# Shaping an antibody against a DUF1653 protein

Our target was a DUF1653 domain-containing protein from Gammaproteobacteria. Its site, built mainly from strands and loops, mixed aromatic and aliphatic side chains with charged ones.

Target sequence: MAIKTGFYRHYKGPFYQVLALAHHSETNEELVLYRALYGDFGLWVRPLDMFVSNVEVAGELVPRFSFVSEQAPAELPELPQLPF

Starting antibody Fv: VH: QVQLVQSGAEVKKPGASVKVSCKASGYMFAYSAIHWVRQAPGQGLEWMGRIGILFGTTKYAPRLQDRVTMTRDTSTSTVYMELSSLRSEDTAVYYCARHRDEDIDYWGQGTTVTVSS VL: DVVMTQSPLSLPVTLGQPASISCKSSQSLQYYPGLNLLNWFQQRPGQSPRRLIYWGSNRASGVPDRFSGSGSGTDFTLKISRVEAEDVGVYYCMQEEQLPYTFGQGTRLEIK

Modelled complex:
């Protein structure tokens, strides 16, 4: 399944931006390329099945990352330019 | 069973360079970053910088950016921190720490670097 | 740079009693209302630091629930509800709002 690019909220609160879905060239594992929207604005990669997984919070299953929007959320400051 | 194992203690003269290694095991090294933090004797913690493993991208503390270089070798799951033009003020314990997107959670044991004449 | 100021710098506590450590930043650490980019670390004697609290109030994995973080904006508090012997060490706050990341001076917790 494809993943929607755009802005997501991590269940612990901070925003992230999904930039692309990629495949590991040797294993064909699907990997999500995303950017933290805080701190050093680091680029991260995570297996798709982990990215879309649920986590248990106070006895309830919630998504690890929830889609928010295609545009930057109004709560965020102006974001650094992507290097691509 | 996540481990970060650092290279041994070093004694250096002023003006020399030191390269400290941090070997990671027990997790998917590529999906992380490594931070370096130092602690001078009897002092608090100072963030030096970090390297993202997948892309090799670095960010350094401005006070150190002219003297610090961080690199990684994915084939050995190892990060290196090199500090040049050493001064006595660089005497410290140097720690590496793993950062995943939500946690800085595991630290190396520390490497003592002593700079003396 | 964001300056992080801790108080007290030395904190003697009786076993089983609560402890409270204050951390003040020179700039707001608020990411958005309810989330602040403030961390707490513990360094036991002779050991590497470990993260206790991230993003203001979230306990790191394996941290006992007697540790809690609170506060917002520029004023933050780490609380230990009942101090145990293993809690001896130095506690640091660290801001993650902007580079360079910066730590407080540390608070030395001791059992009296």

Nothing here was measured: all structures and effects on binding were predicted by a model. Antibody residues are marked HC or LC, for heavy or light chain, and unmarked residues are the target's. Numbering is sequential along each chain.

At the start, HC Asp101 and HC Glu102 paired with Arg46, and HC Arg50 with Asp40. CDR-H2 rested on hydrophobic strand residues, while the LC covered Lys12, Pro14, Phe15 and Tyr38. Each mutant was built on the running best and compared with it, and only improvements were carried forward.

## LC Y32F + LC E97T + LC Y101G

LC Y32F + LC E97T + LC Y101G left predicted binding about the same. LC Phe32 kept Phe15 and added Glu75, while LC Thr97 stayed peripheral. Removing LC Tyr101 cost contact with Gly39 and a hydrogen bond to the Asp40 backbone, losses this combination tolerated.

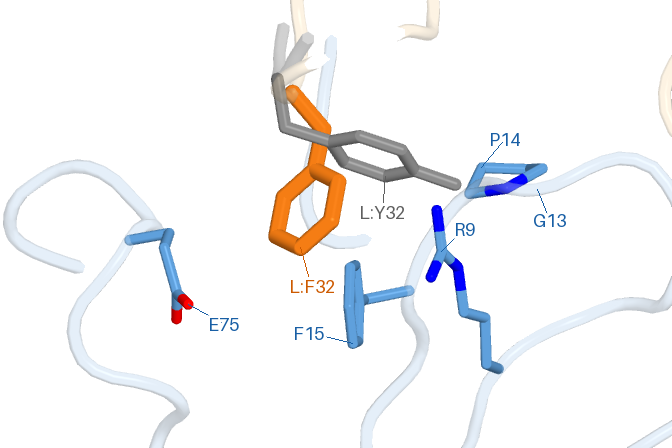
LC Y32F is shown near Phe15 and Glu75, with the old side chain gray, the new one orange and target residues blue. Only one of the repeated predictions is pictured each time, with dashes for its possible hydrogen bonds; only those that persist from model to model count as bonds in the text.

## HC H99Y + HC E102D

HC H99Y + HC E102D was predicted to be harmless, but no help. HC Tyr99 only grazed Trp44, where histidine had rested. The shorter acid, HC Asp102, still reached His10 and Arg46, and added a salt bridge to Arg64.

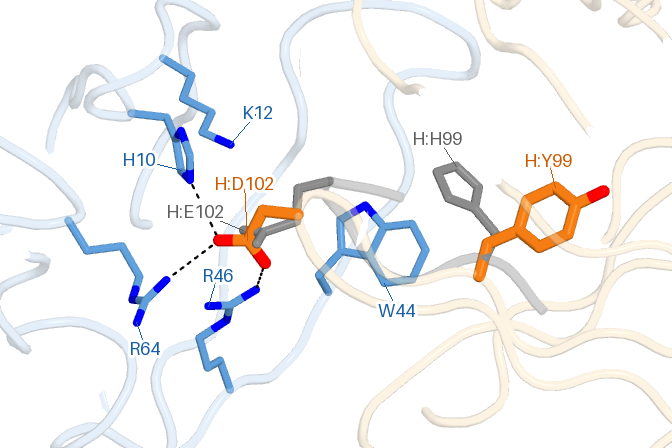
HC H99Y + HC E102D appears with His10, Trp44, Arg46 and Arg64.

## HC H99V + HC D101Q + LC L35I

With HC H99V + HC D101Q + LC L35I, the modelled interface held level. Neutral HC Gln101 lost the aspartate's hydrogen bonds and Arg46 salt bridge, and HC Val99 scarcely reached Trp44. New contacts may have compensated: LC Ile35 added Gly13, and HC Glu102 paired with Arg64.

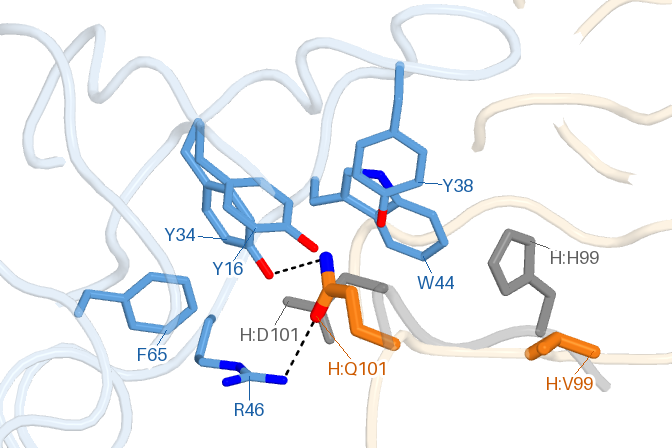
HC H99V + HC D101Q is drawn beside Tyr34, Trp44 and Arg46.

## HC F55Y + LC Y31T + LC Y32E

The mutant HC F55Y + LC Y31T + LC Y32E was predicted to bind more weakly. HC Phe55 had touched Leu33 and Leu43, and the LC tyrosines Phe15, Leu37 and Tyr38. More polar replacements may have suited these surfaces poorly, but the mutant could not be placed reliably enough to tell.

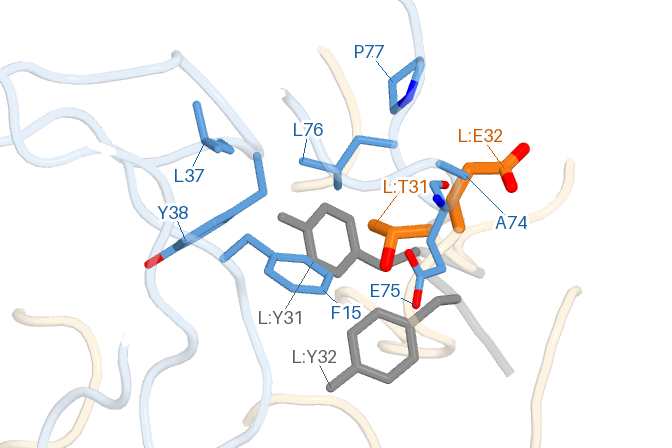
LC Y31T + LC Y32E is overlaid on the earlier design's pose, near Phe15, Leu37 and Tyr38.

## HC G52M

HC G52M was predicted to boost binding greatly, and this mutant became the running best. Glycine had made no lasting contact, whereas methionine lay against Gly42 and Trp44. Its flexible, nonpolar side chain probably filled vacant space beside the tryptophan. Elsewhere, Lys12 exchanged a hydrogen bond with LC Tyr54 for a salt bridge with HC Asp103.

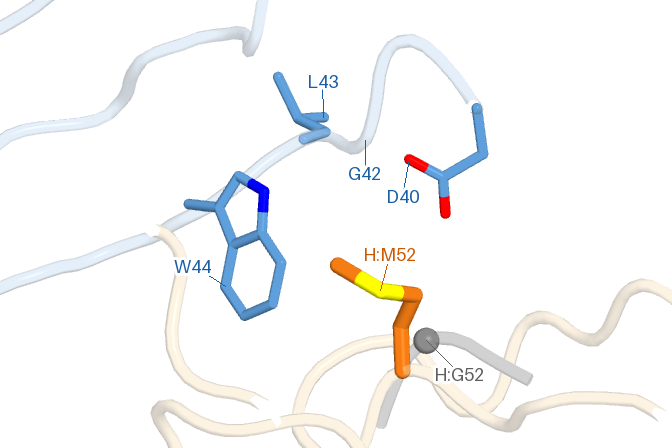
HC G52M is shown beside Gly42 and Trp44.

## LC Y32V + LC Y101F

LC Y32V + LC Y101F made little difference to predicted binding. LC Tyr32, which by now engaged Arg9, Gly13 and Phe15, gave way to a valine touching Glu75. LC Phe101 kept Gly39 but lacked the hydroxyl for the Asp40 backbone, so that bond again looked dispensable.

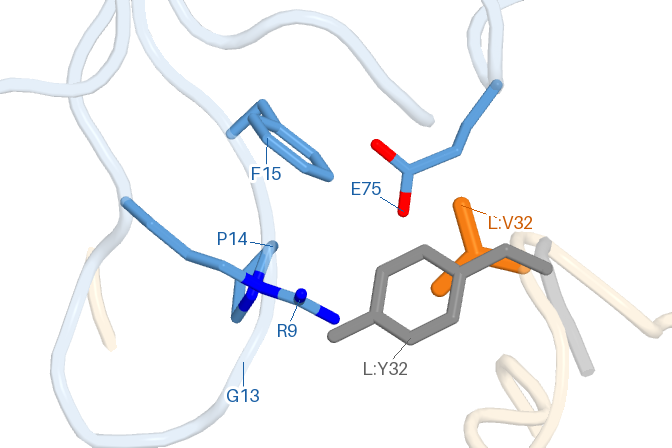
LC Y32V appears with Arg9, Gly13, Phe15 and Glu75.

## HC A33F

With HC A33F, the modelled interface deteriorated sharply. Both alanine and phenylalanine touched Trp44, but look at the neighbors: HC Met52 lost Gly42, and HC Phe55 lost Leu43. The ring probably crowded a space that suited a methyl group.

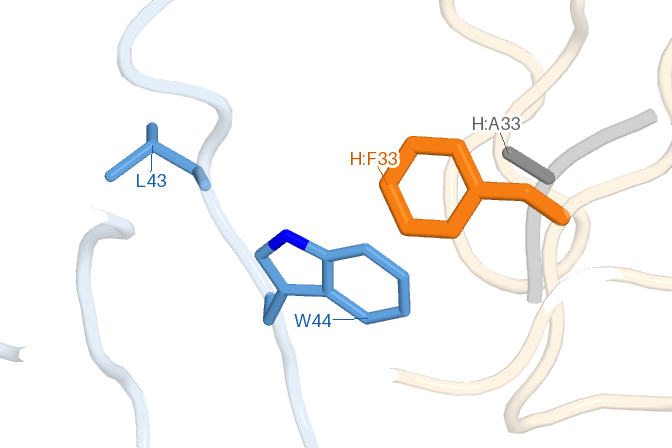
HC A33F is drawn next to Leu43 and Trp44.

## HC A30I + HC H99S + HC E102D

HC A30I + HC H99S + HC E102D was predicted to be neutral. HC position 30 still had no stable contact, and HC Ser99 largely let go of Trp44. HC Asp102 traded His10, Arg46 and Arg64 for Lys12, so the acid kept a positive partner.

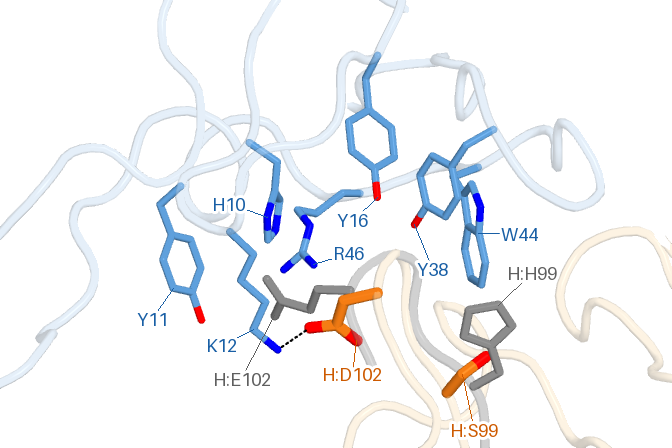
HC H99S + HC E102D is shown with His10, Lys12, Trp44 and Arg46.

## HC R50N + HC H99Q + LC Y31Q

HC R50N + HC H99Q + LC Y31Q was predicted to destabilize the complex. HC Gln99 kept Trp44, but HC Asn50 lost the Asp40 salt bridge. LC Tyr31 had packed broadly and hydrogen-bonded to the backbones of Phe15 and Leu37; glutamine reached only Tyr38 and Gly39. Either loss could have been responsible.

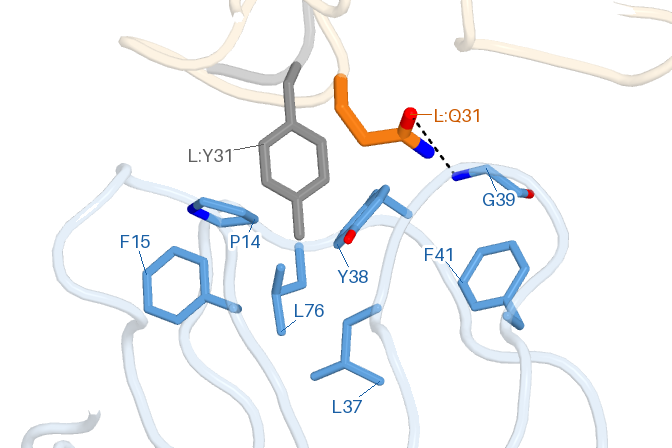
LC Y31Q appears among Phe15, Leu37, Tyr38 and Gly39.

## LC Y31F

On its own, LC Y31F was predicted to diminish binding. The ring still touched Leu37 and Tyr38, but without its hydroxyl it lost the hydrogen bonds to the Phe15 and Leu37 backbones. LC Tyr32 took over only the Phe15 bond, so leaving Leu37 without its partner may explain the cost.

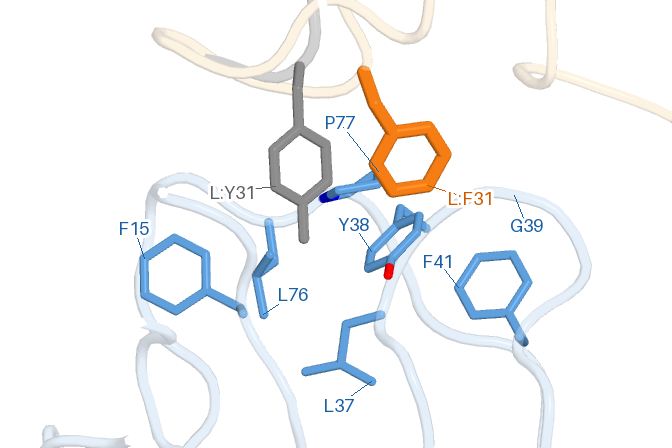
LC Y31F is shown with Phe15, Leu37, Tyr38 and Phe41.

## HC D101G + HC E102R

HC D101G + HC E102R was predicted to be very harmful. HC Gly101 kept only a backbone hydrogen bond to Tyr38, a residue that HC Arg102 merely brushed. The salt bridges to Arg46 and Arg64 were gone. Removing both acids while adding a positive charge probably mismatched this basic patch.

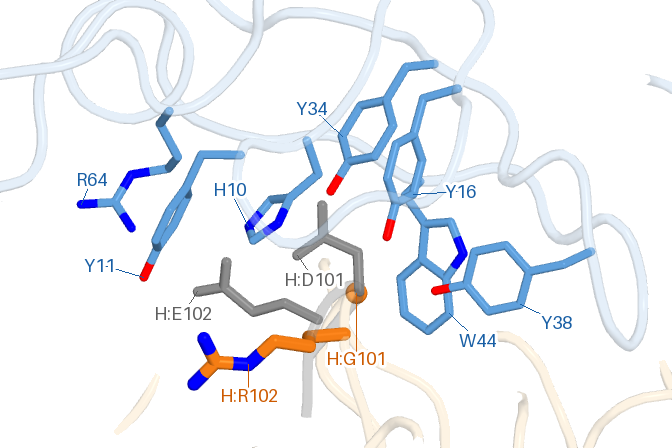
HC D101G + HC E102R is drawn with His10, Tyr34, Tyr38 and Arg64.

## HC E102G + LC Y31P

With HC E102G + LC Y31P, the modelled interface improved, and both swaps entered the running best. Their own contacts did not explain it: HC Gly102 gave up His10, Arg46 and Arg64, and LC Pro31 hardly met the target. However, LC Tyr32 now hydrogen-bonded to both the Phe15 and Leu37 backbones. Proline may have set the loop for that handover, though neither swap was tried alone.

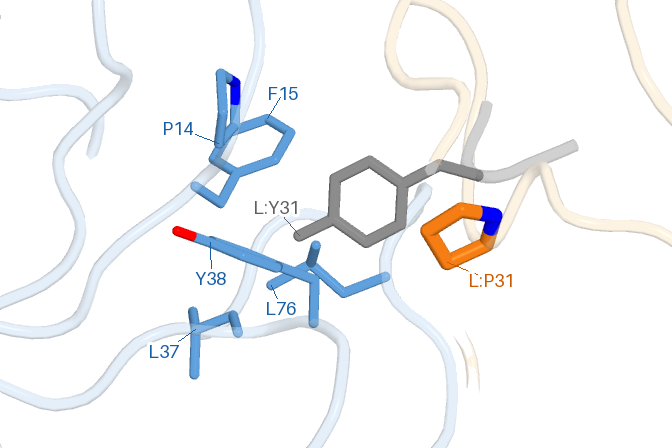
LC Y31P appears beside Phe15, Leu37 and Tyr38.

## HC S32D + HC L54V

After HC S32D + HC L54V, predicted binding was essentially unchanged. HC position 32 still only skimmed Trp44, and the shorter HC Val54 drew back from Val45. New contacts from HC Asp101 to His10 and Lys12 may have offset that loss.

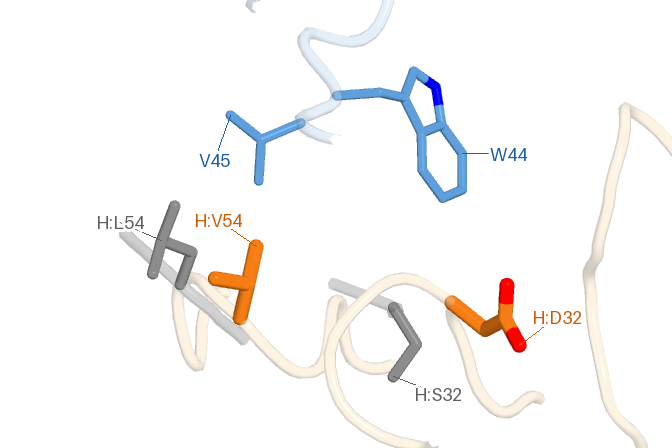
HC S32D + HC L54V is shown near Trp44 and Val45.

## LC P33Y + LC N58W

LC P33Y + LC N58W was predicted neither to help nor to harm. LC position 33 bonded to Arg9 through its own backbone, which tyrosine could do too. LC Trp58 replaced a hydrogen bond to Lys12 with packing, apparently an even exchange.

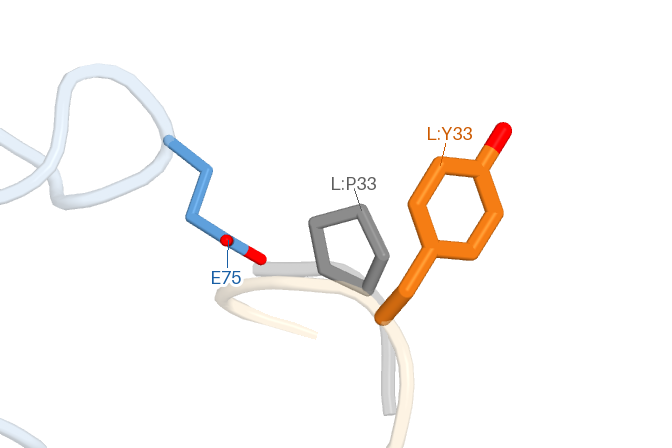
LC P33Y is drawn with Glu75.

## HC R50L + HC H99Y + LC E97S

HC R50L + HC H99Y + LC E97S gave a mutant predicted to bind more weakly. HC Leu50 could not pair with Asp40, HC Tyr99 lost Trp44, and LC Ser97 stayed marginal. Since HC H99Y had been tolerated earlier, the missing salt bridge was the likelier cause.

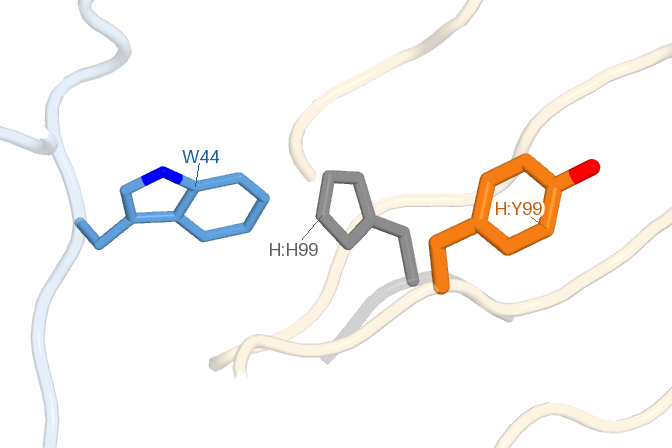
HC H99Y appears next to Trp44.

## HC L54F + HC H99D + HC G102E

The mutant HC L54F + HC H99D + HC G102E was predicted to bind more tightly, and became the running best. The larger HC Phe54 kept Val45 and reached Leu31, while HC Asp99 stayed against Trp44. Restored HC Glu102 regained His10 and Arg64. Broader hydrophobic packing and recovered charge pairing may both have contributed.

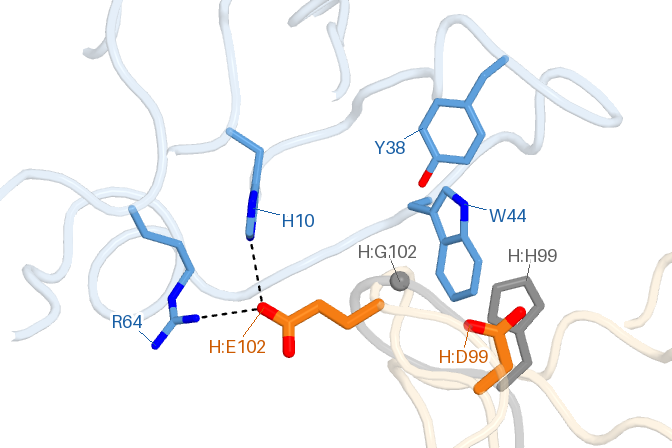
HC H99D + HC G102E is shown with His10, Trp44 and Arg64.

## What the target asked of a binder

That last mutant was the best overall. It carried HC G52M + HC L54F + HC H99D + LC Y31P and was predicted to bind far more tightly than the start, with a confidently modelled interface.

Final antibody Fv: VH: QVQLVQSGAEVKKPGASVKVSCKASGYMFAYSAIHWVRQAPGQGLEWMGRIMIFFGTTKYAPRLQDRVTMTRDTSTSTVYMELSSLRSEDTAVYYCARDRDEDIDYWGQGTTVTVSS VL: DVVMTQSPLSLPVTLGQPASISCKSSQSLQPYPGLNLLNWFQQRPGQSPRRLIYWGSNRASGVPDRFSGSGSGTDFTLKISRVEAEDVGVYYCMQEEQLPYTFGQGTRLEIK

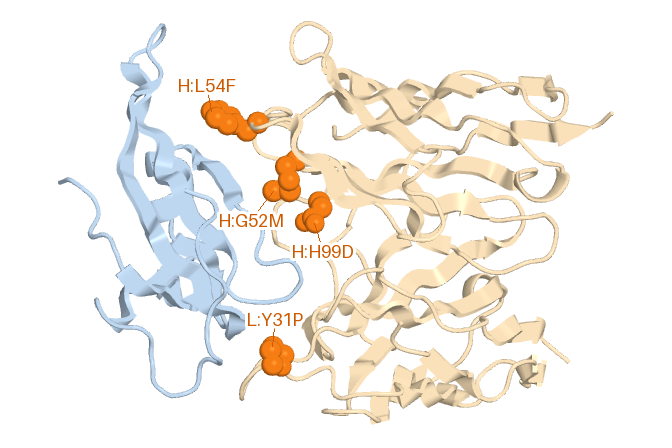
The whole final complex is shown with the target pale blue, the binder pale orange and side chains that differ from the start as orange spheres.

So what did the predictions favor? First came fitted hydrophobic packing: methionine at HC 52 and a small alanine at HC 33 against Trp44, with phenylalanines at HC 54 and HC 55 over Leu31, Leu33, Leu43 and Val45. HC 99 accepted varied side chains.

Second came complementary charge, with arginine at HC 50 facing Asp40 and acids at HC 101 and HC 102 facing Arg46 and Arg64. Third was a CDR-L1 tyrosine reaching the Phe15 and Leu37 backbones, supplied in the end by LC Tyr32 beside LC Pro31.

The predictions argued against a bulky ring at HC 33, against combinations that dropped HC Arg50 or both of those CDR-L1 tyrosine positions, LC 31 and LC 32, and against replacing the CDR-H3 acid pair with a positively charged tip.